The nanobody in this run started out lying across a helical stretch of its target, a carrier domain-containing protein from Spirosoma. The structures and binding outcomes are all predictions, with no affinity measurement behind them.

Target sequence: MTNYERAFQKLQQFLSRTFTLPYSTIAAYQQLQGTLGLSEWEFTEAVVVLETHFGVVLPDEALTPRLTVGELCTLVSQQAGIPNR

Starting nanobody: EVQLVESGGGLVQAGGSLRLSCAASGFTVSKNPMTWYRQAPGKEREWVAAIFLFEPDEYADSVKGRFTISRDNSKNTVYLQMNSLKPEDTAVYYCNVATSGRFLGRKRYWGQGTQVTVSS

In silico complex, binder last:
């Protein structure tokens, strides 16, 4: 699996477990704070969950209010690079 | 202003225990996810543990069962209880917060770190 796919899968698991959302309702084009309705605090926790899973720290300026699921996963995959941990 | 001050590091024999503290100011630890990272000489920084608002506490595989993250909201402090310490745990330990909301802004803050040295 690519790092993007691993990030997406982890984010789906977080959203499904924490907010009781079915996997089928989570798509890359959806805005985390907009369409999915995450608060500032929920959005921040989603970011930290991915950061800790991949061992990365995302740049703060890239984390905009309109960020989508797909864009977050892309950011994580770019910071993680090819996994060789 | 946001500040994090780690303490509690030191020299300990293998099998021993230490408790690290991360005293926070400028935000409340109960409203922000907080993490511990460590960096050994010549190695990249690695994640150790996280305490979340909505998720269970999480740990790196290498420390699971030995380390416990906790917080004391009355002291605005996060702890890392480290038991059954190994020489491989030798590193500088850093705490980290990711802030939220329009008053503090979305930003990451790091402490200065505290040295942990585990001898055999």
């Amino acid at each position: 699996m690519t790092n993007y796919e691993r990030a997406f899968q982890k984010l789906q698991q977080f959203l499904s477990r924490t907010f009781t959302l079915p996997y089928s309702t989570i798509a890359a084009y959806q805005q985390l704070q907009g369409t999915l309705g995450l608060s500032e605090w929920e959005f921040t926790e989603a970011v930290v969950v991915l950061e800790t899973h991949f061992g990365v720290v995302l740049p703060d300026e890239a984390l905009t209010p309109r960020l989508t699921v797909g864009e977050l996963c892309t950011l994580v995959s770019q910071q993680a690079g090819i996994p060789n941990r | 202003e946001v500040q994090l001050v780690e303490s509690g590091g030191g020299l300990v024999q293998a099998g021993g225990s230490l408790r690290l503290s991360c005293a926070a100011s400028g935000f409340t630890v109960s409203k922000n996810p907080m993490t511990w990272y460590r960096q050994a000489p010549g190695k990249e920084r690695e994640w150790v543990a996280a305490i979340f608002l909505f998720e269970p506490d999480e740990y790196a595989d290498s420390v699971k069962g030995r380390f416990t993250i906790s917080r004391d909201n009355s002291k605005n402090t996060v702890y890392l209880q480290m038991n059954s310490l190994k020489p491989e745990d030798t590193a500088v330990y850093y705490c980290n917060v990711a802030t939220s909301g329009r008053f503090l802004g979305r930003k990451r803050y790091w402490g200065q770190g505290t040295q942990v040295t585990v001898s055999s």

Numbering runs sequentially along each chain, without an antibody scheme. In the starting model, the binder's CDR2, from Phe52 to Glu55, gathered around target Glu45, while Pro33 in CDR1 rested on target Thr44 and Val48. CDR3 reached from target Glu40 to the loop carrying Asp60 and Leu63. From the framework, Tyr37 and Trp47 lay against target Val57 and Thr52, respectively.

## Design 1: Phe54Glu

Phe54Glu in CDR2 was predicted to weaken binding. The ring had lain against target Thr18, Glu42 and Glu45, with its backbone hydrogen-bonded to Glu45. The variant could not be placed with confidence, but putting a carboxylate beside these glutamates probably added repulsion while removing packing.

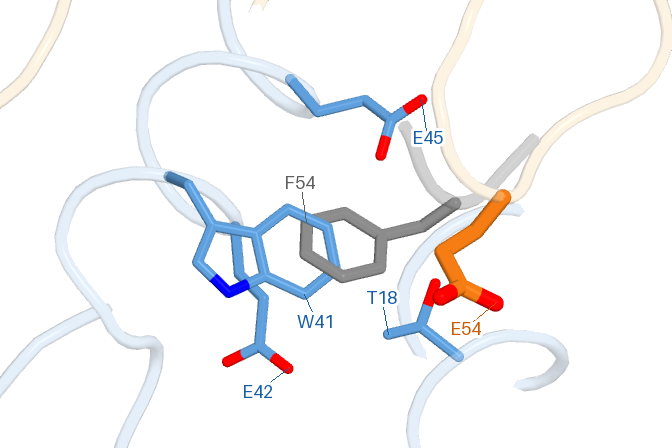
Phe54Glu near target Thr18, Trp41, Glu42 and Glu45, with the old side chain gray, the new one orange and target residues blue. Each close-up shows one of several predicted models, with close polar atoms joined by dashes; the text counts only contacts that most of the models share.

## Design 2: Phe52Thr + Phe54Val

With Phe52Thr + Phe54Val, the binder likely ranked far below the running best. Phe52 had covered target Glu45, Val48 and Val49, next to the surface under Phe54. No reliable pose emerged. Short, branched side chains presumably could not fill the space of the rings, though the blame cannot be divided between the edits.

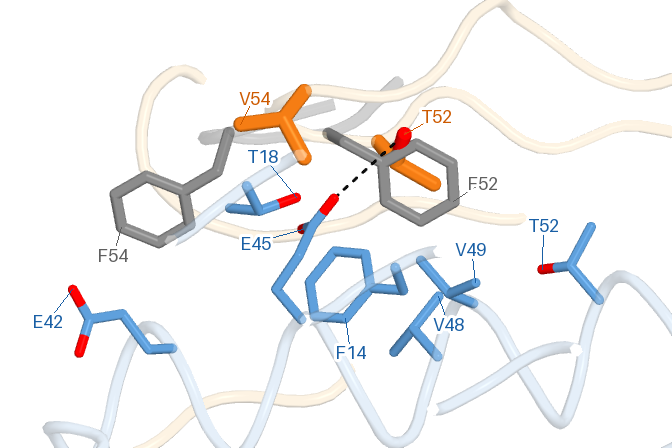
Phe52Thr + Phe54Val, with target Thr18, Glu42, Glu45, Val48 and Val49.

## Design 3: Phe52His + Leu53Lys

Under Phe52His + Leu53Lys, predicted binding was worse. Both original side chains had packed against target Glu45, and the variant's placement was uncertain. Lysine might seem suited to this acidic neighborhood, but any attraction apparently failed to repay the loss of hydrophobic surface.

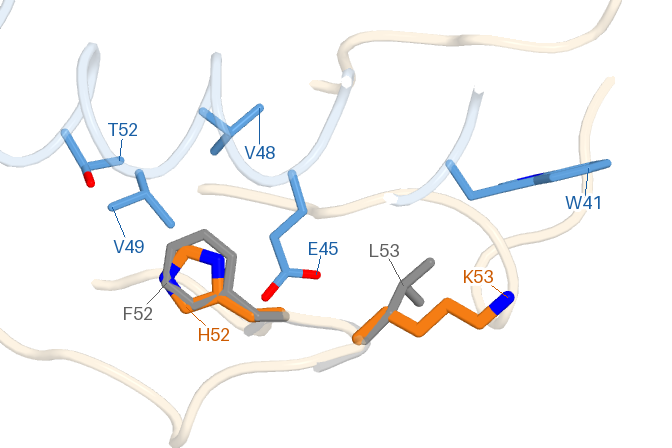
Phe52His + Leu53Lys beside target Trp41, Glu45, Val48 and Val49.

## Design 4: Lys31Asp

Lys31Asp in CDR1 was probably indistinguishable from the running best in predicted binding. Lysine and aspartate alike only grazed target Trp41, so the charge reversal seems to have fallen too near the rim to matter.

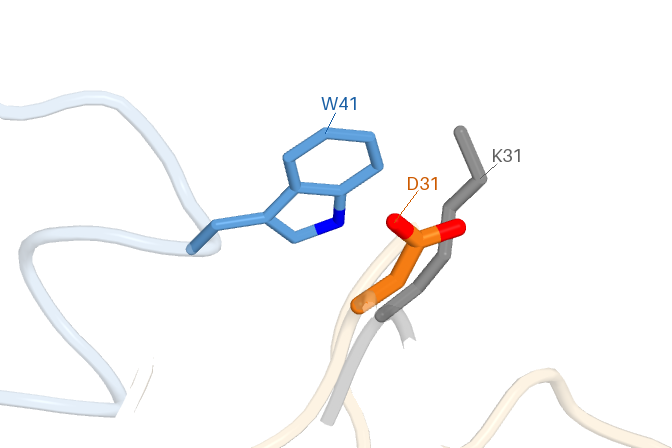
Lys31Asp beside target Trp41.

## Design 5: Leu53Tyr + Phe54Lys

Leu53Tyr + Phe54Lys left predicted binding about where it was. Both new side chains leaned on target Trp41, giving up the earlier packing around Glu45, while both backbone hydrogen bonds to Glu45 survived. Binder Glu55 also came close to Glu45, an unfavorable pairing of like charges. Gains and losses may have canceled, and the starting design remained the running best.

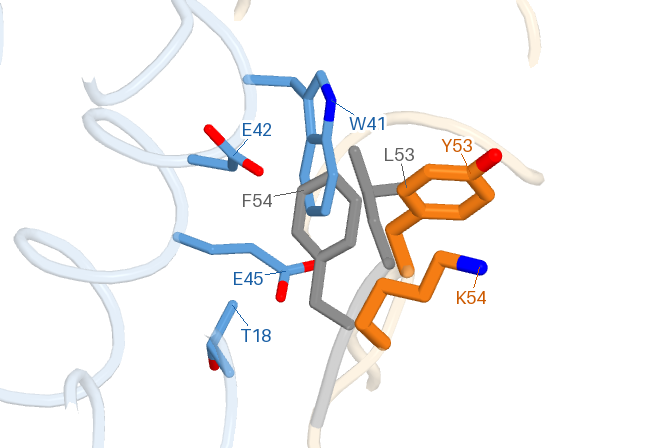
Leu53Tyr + Phe54Lys, with target Thr18, Trp41, Glu42 and Glu45.

## Design 6: Phe52Gln + Arg106Asn

With Phe52Gln + Arg106Asn, the binder was expected to rank below the running best. Phe52 had covered the target's Val48 and Val49, and Arg106 in CDR3 had stretched along target Phe43 and Leu63. Smaller polar amides would plausibly serve both surfaces poorly, but the model offered no dependable pose to check.

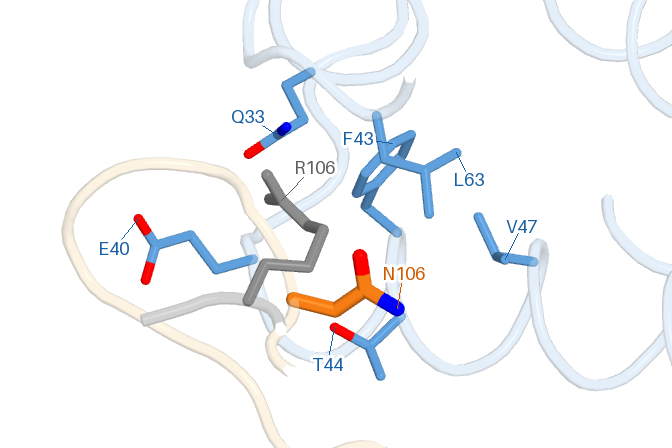
Arg106Asn near target Phe43, Thr44, Val47 and Leu63.

## Design 7: Arg108Leu

Under Arg108Leu, predicted binding was far better, and this design became the running best. The CDR3 arginine had formed salt bridges with target Glu51 and Asp60 and packed on Val57. Leucine kept only the backbone hydrogen bond to Asp60.

The gains lay elsewhere. Binder Arg106 acquired a salt bridge to Asp60 and a hydrogen bond to the backbone of target Leu58, and binder Pro33 settled against Glu45. My reading is that the arginines had crowded one acidic site, and removing one let the other seat properly.

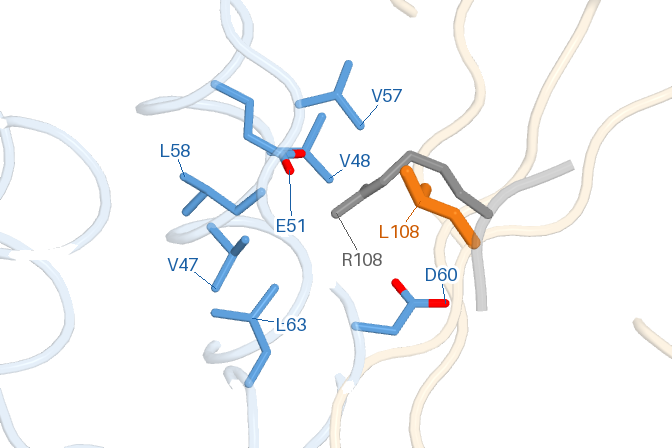
Arg108Leu, with target Glu51, Val57, Leu58 and Asp60.

## Design 8: Phe52His + Gly101Tyr

Phe52His + Gly101Tyr was probably a looser binder than the running best in the model. His52 still touched target Glu45 and Val49 but lost Val48. Tyr101 in CDR3 merely brushed target Glu40, as glycine had, along with Pro65. New contacts from binder Leu53 to Glu45 and binder Glu58 to target Thr52 did not compensate. Poorer cover of the valines fits the earlier edits at 52, although the tyrosine may have contributed.

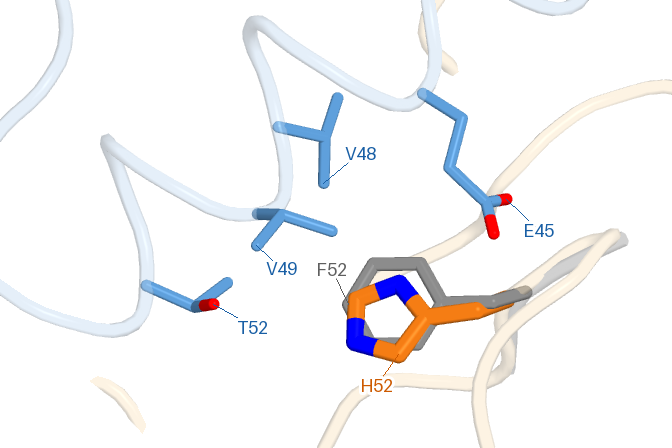
Phe52His against target Glu45, Val48, Val49 and Thr52.

## Design 9: Ala98Leu

Ala98Leu in CDR3 weakened predicted binding sharply. The alanine had made only glancing contact with target Thr44 and Val48, and the leucine variant had no trustworthy pose. What looked like room to fill was probably too tight for a branched side chain.

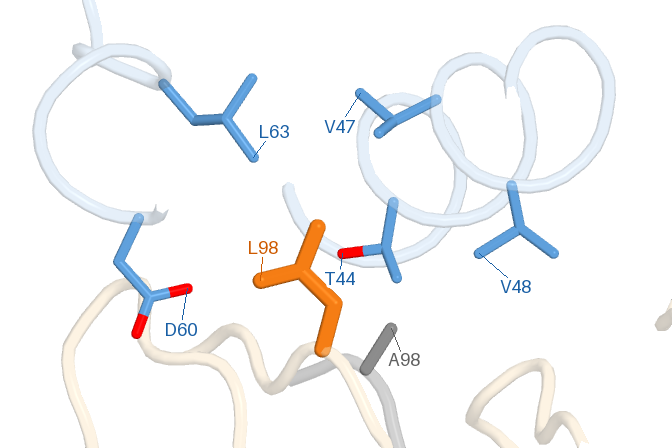
Ala98Leu facing target Thr44, Val47 and Val48.

## Design 10: Arg106Asn

With Arg106Asn alone, the binder likely ranked far below the running best. By now the arginine bridged target Glu51 and Asp60, hydrogen-bonded to the backbones of Leu58 and Leu63, and packed on Leu63. The variant could not be positioned reliably. Asparagine lacks both the reach and the charge for that network, and this single edit showed how much the prediction depended on Arg106.

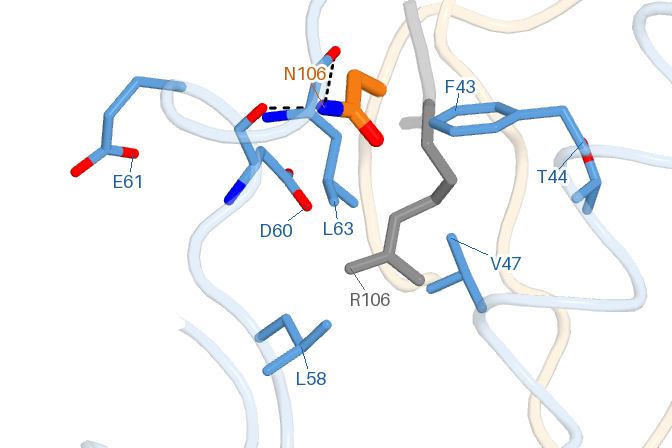
Arg106Asn, with target Phe43, Leu58, Asp60 and Leu63.

## Design 11: Glu55Trp + Arg106Leu

Under Glu55Trp + Arg106Leu, computed binding was far worse. Trp55 spread over target Gln13, Phe14, Arg17 and Val49 and kept the backbone bond to Glu45, but gave up the salt bridge to Arg17 and a hydrogen bond to Thr18. Leu106 packed on target Thr44 and Leu63 with none of arginine's polar links.

Binder Pro56 gained contact with Arg17, while binder Pro33, Tyr37 and Ser100 each lost an interaction. Removing Arg106 could explain the drop by itself, so the effect of Trp55 remained unresolved.

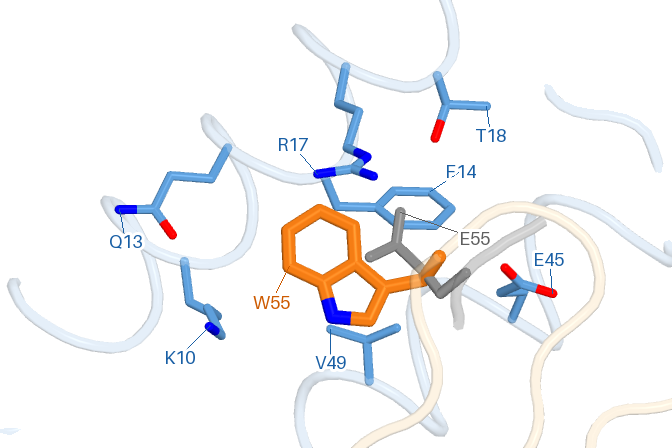
Glu55Trp among target Gln13, Phe14, Arg17, Thr18 and Val49.

## Design 12: Asn32Tyr + Leu53Ile

Asn32Tyr + Leu53Ile was probably tighter than the running best in the model, and both edits were carried forward. Asn32 in CDR1 had made no steady contact, whereas tyrosine packed on target Trp41. Ile53 gave up the contact leucine had by then made with Trp41, but kept the backbone bond to Glu45.

Binder Lys107 also gained a salt bridge to target Asp60, and Pro33 left Glu45. An aromatic partner for Trp41 is an appealing explanation, though neither edit was tested alone.

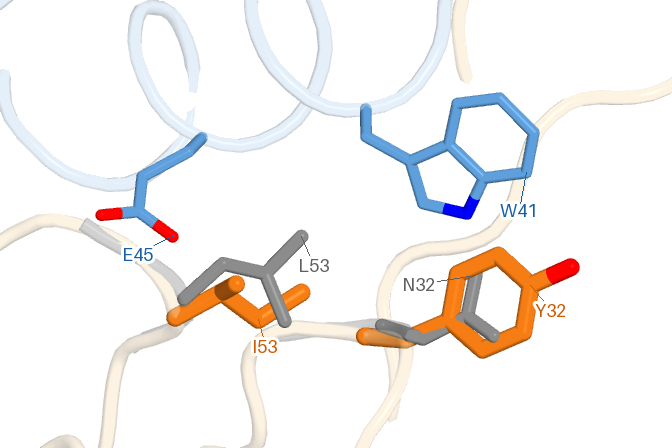
Asn32Tyr + Leu53Ile near target Trp41 and Glu45.

## Design 13: Ile53Val

Ile53Val left predicted binding essentially as it was, and isoleucine stayed. Either residue supplied just the backbone hydrogen bond to target Glu45, suggesting that with Tyr32 in place this position worked mainly through its main chain.

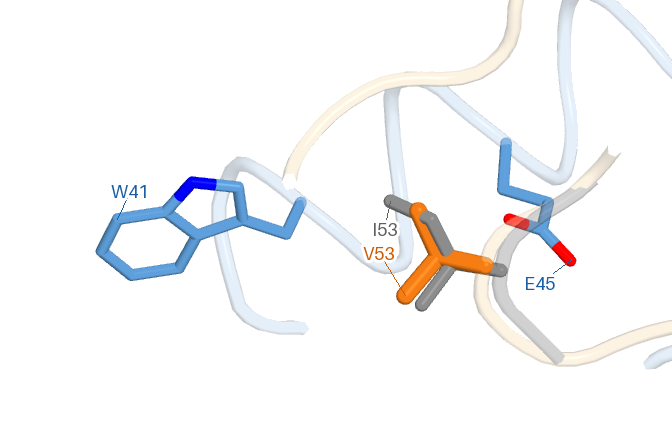
Ile53Val near target Trp41 and Glu45.

## Design 14: Ala98Leu

With Ala98Leu, now in the Tyr32 background, the binder was predicted to rank far below the running best. Alanine again sat lightly against target Thr44 and Val48, and leucine again gave no credible pose. The repetition supported a lack of space here.

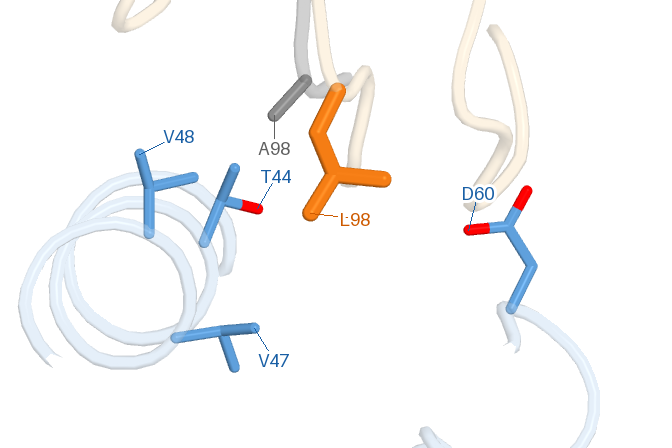
Ala98Leu, laid onto the earlier design's pose, with target Thr44, Val47, Val48 and Asp60.

## Design 15: Leu108Arg

Under the reversion Leu108Arg, predicted binding was worse. Arginine kept the backbone bond to target Asp60 and recovered the Glu51 salt bridge and Val57 packing, but binder Lys107 lost its bridge to Asp60. Arg108 again made more contacts than leucine yet fared worse, consistent with too much positive charge competing for the same acids.

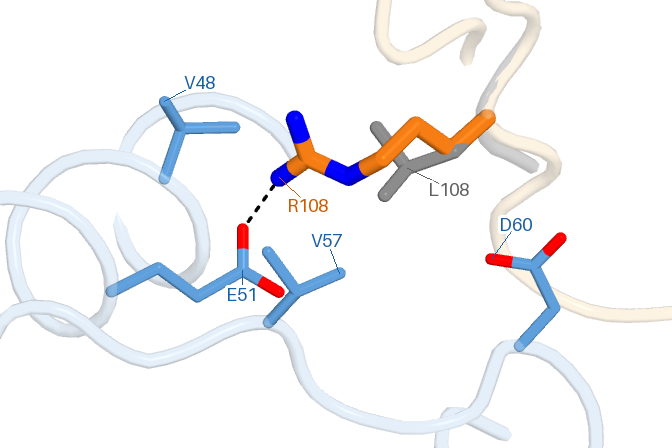
Leu108Arg, with target Val48, Glu51, Val57 and Asp60.

## Design 16: Glu58Asp + Leu104Val

Glu58Asp + Leu104Val was probably tighter than the running best in the model, and replaced it. Binder Glu58 in CDR2 had lacked a steady partner, while the shorter aspartate formed a salt bridge with the target's C-terminal Arg85. In CDR3, Leu104 had skimmed target Asp60, Glu61, Leu63 and Pro65, and valine skimmed only Pro65.

The Lys107 bridge to Asp60 disappeared, so it was evidently dispensable here. The new salt bridge may explain the gain, but a trimmer CDR3 could also have helped.

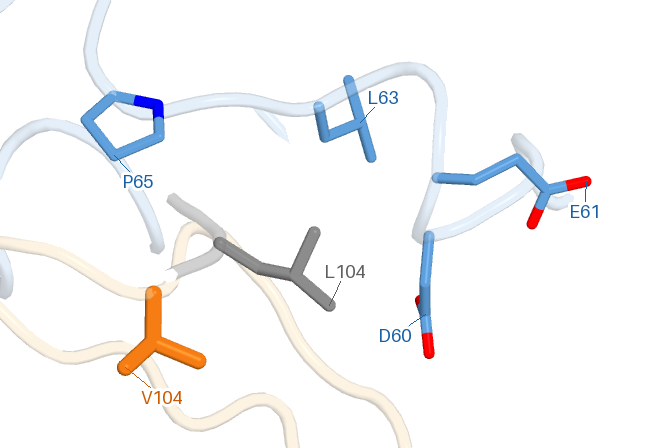
Leu104Val near target Asp60, Glu61, Leu63 and Pro65.

## The overall best design

Design 16 was the best overall, carrying Asn32Tyr + Leu53Ile + Glu58Asp + Leu104Val + Arg108Leu. It was predicted to bind far better than the start, with a confidently modelled interface.

Final nanobody: EVQLVESGGGLVQAGGSLRLSCAASGFTVSKYPMTWYRQAPGKEREWVAAIFIFEPDDYADSVKGRFTISRDNSKNTVYLQMNSLKPEDTAVYYCNVATSGRFVGRKLYWGQGTQVTVSS

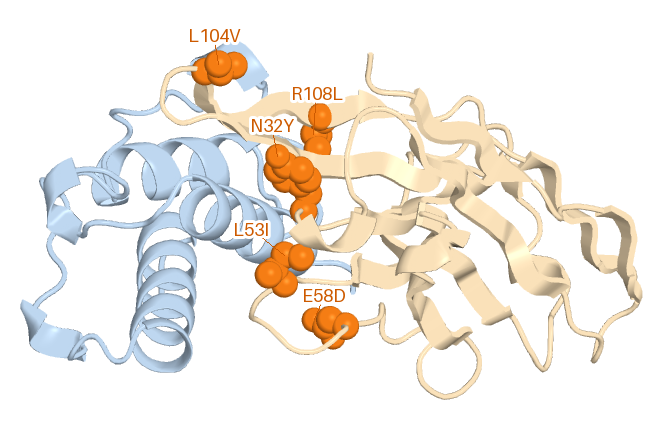
The final complex, with the target pale blue, the binder pale orange and side chains differing from the start as orange spheres.

## What this target wants

The predictions favor a long, positive side chain at binder position 106, where arginine engaged target Glu51 and Asp60 and the nearby loop backbone. Beside it, they favor leucine over a second arginine at 108, with the backbone bond to Asp60 intact.

On the helix, they favor phenylalanine at binder 52 over target Val48 and Val49, since every design replacing it fared worse, though always with another edit. The backbone of binder residues 53 to 55 should keep holding target Glu45. Position 53 accepted isoleucine or valine, and Phe54 was retained, although lysine was tolerated there alongside Tyr53.

Around this core, the best model placed binder Tyr32 on target Trp41, hydrogen-bonded Ser100 to target Thr44, and paired binder Glu55 and Asp58 with target Arg17 and Arg85, respectively. These individual contributions were not isolated. The predictions argue against acid at binder 54, bulk at 98, smaller or more polar residues at 52, and loss of the arginine at 106.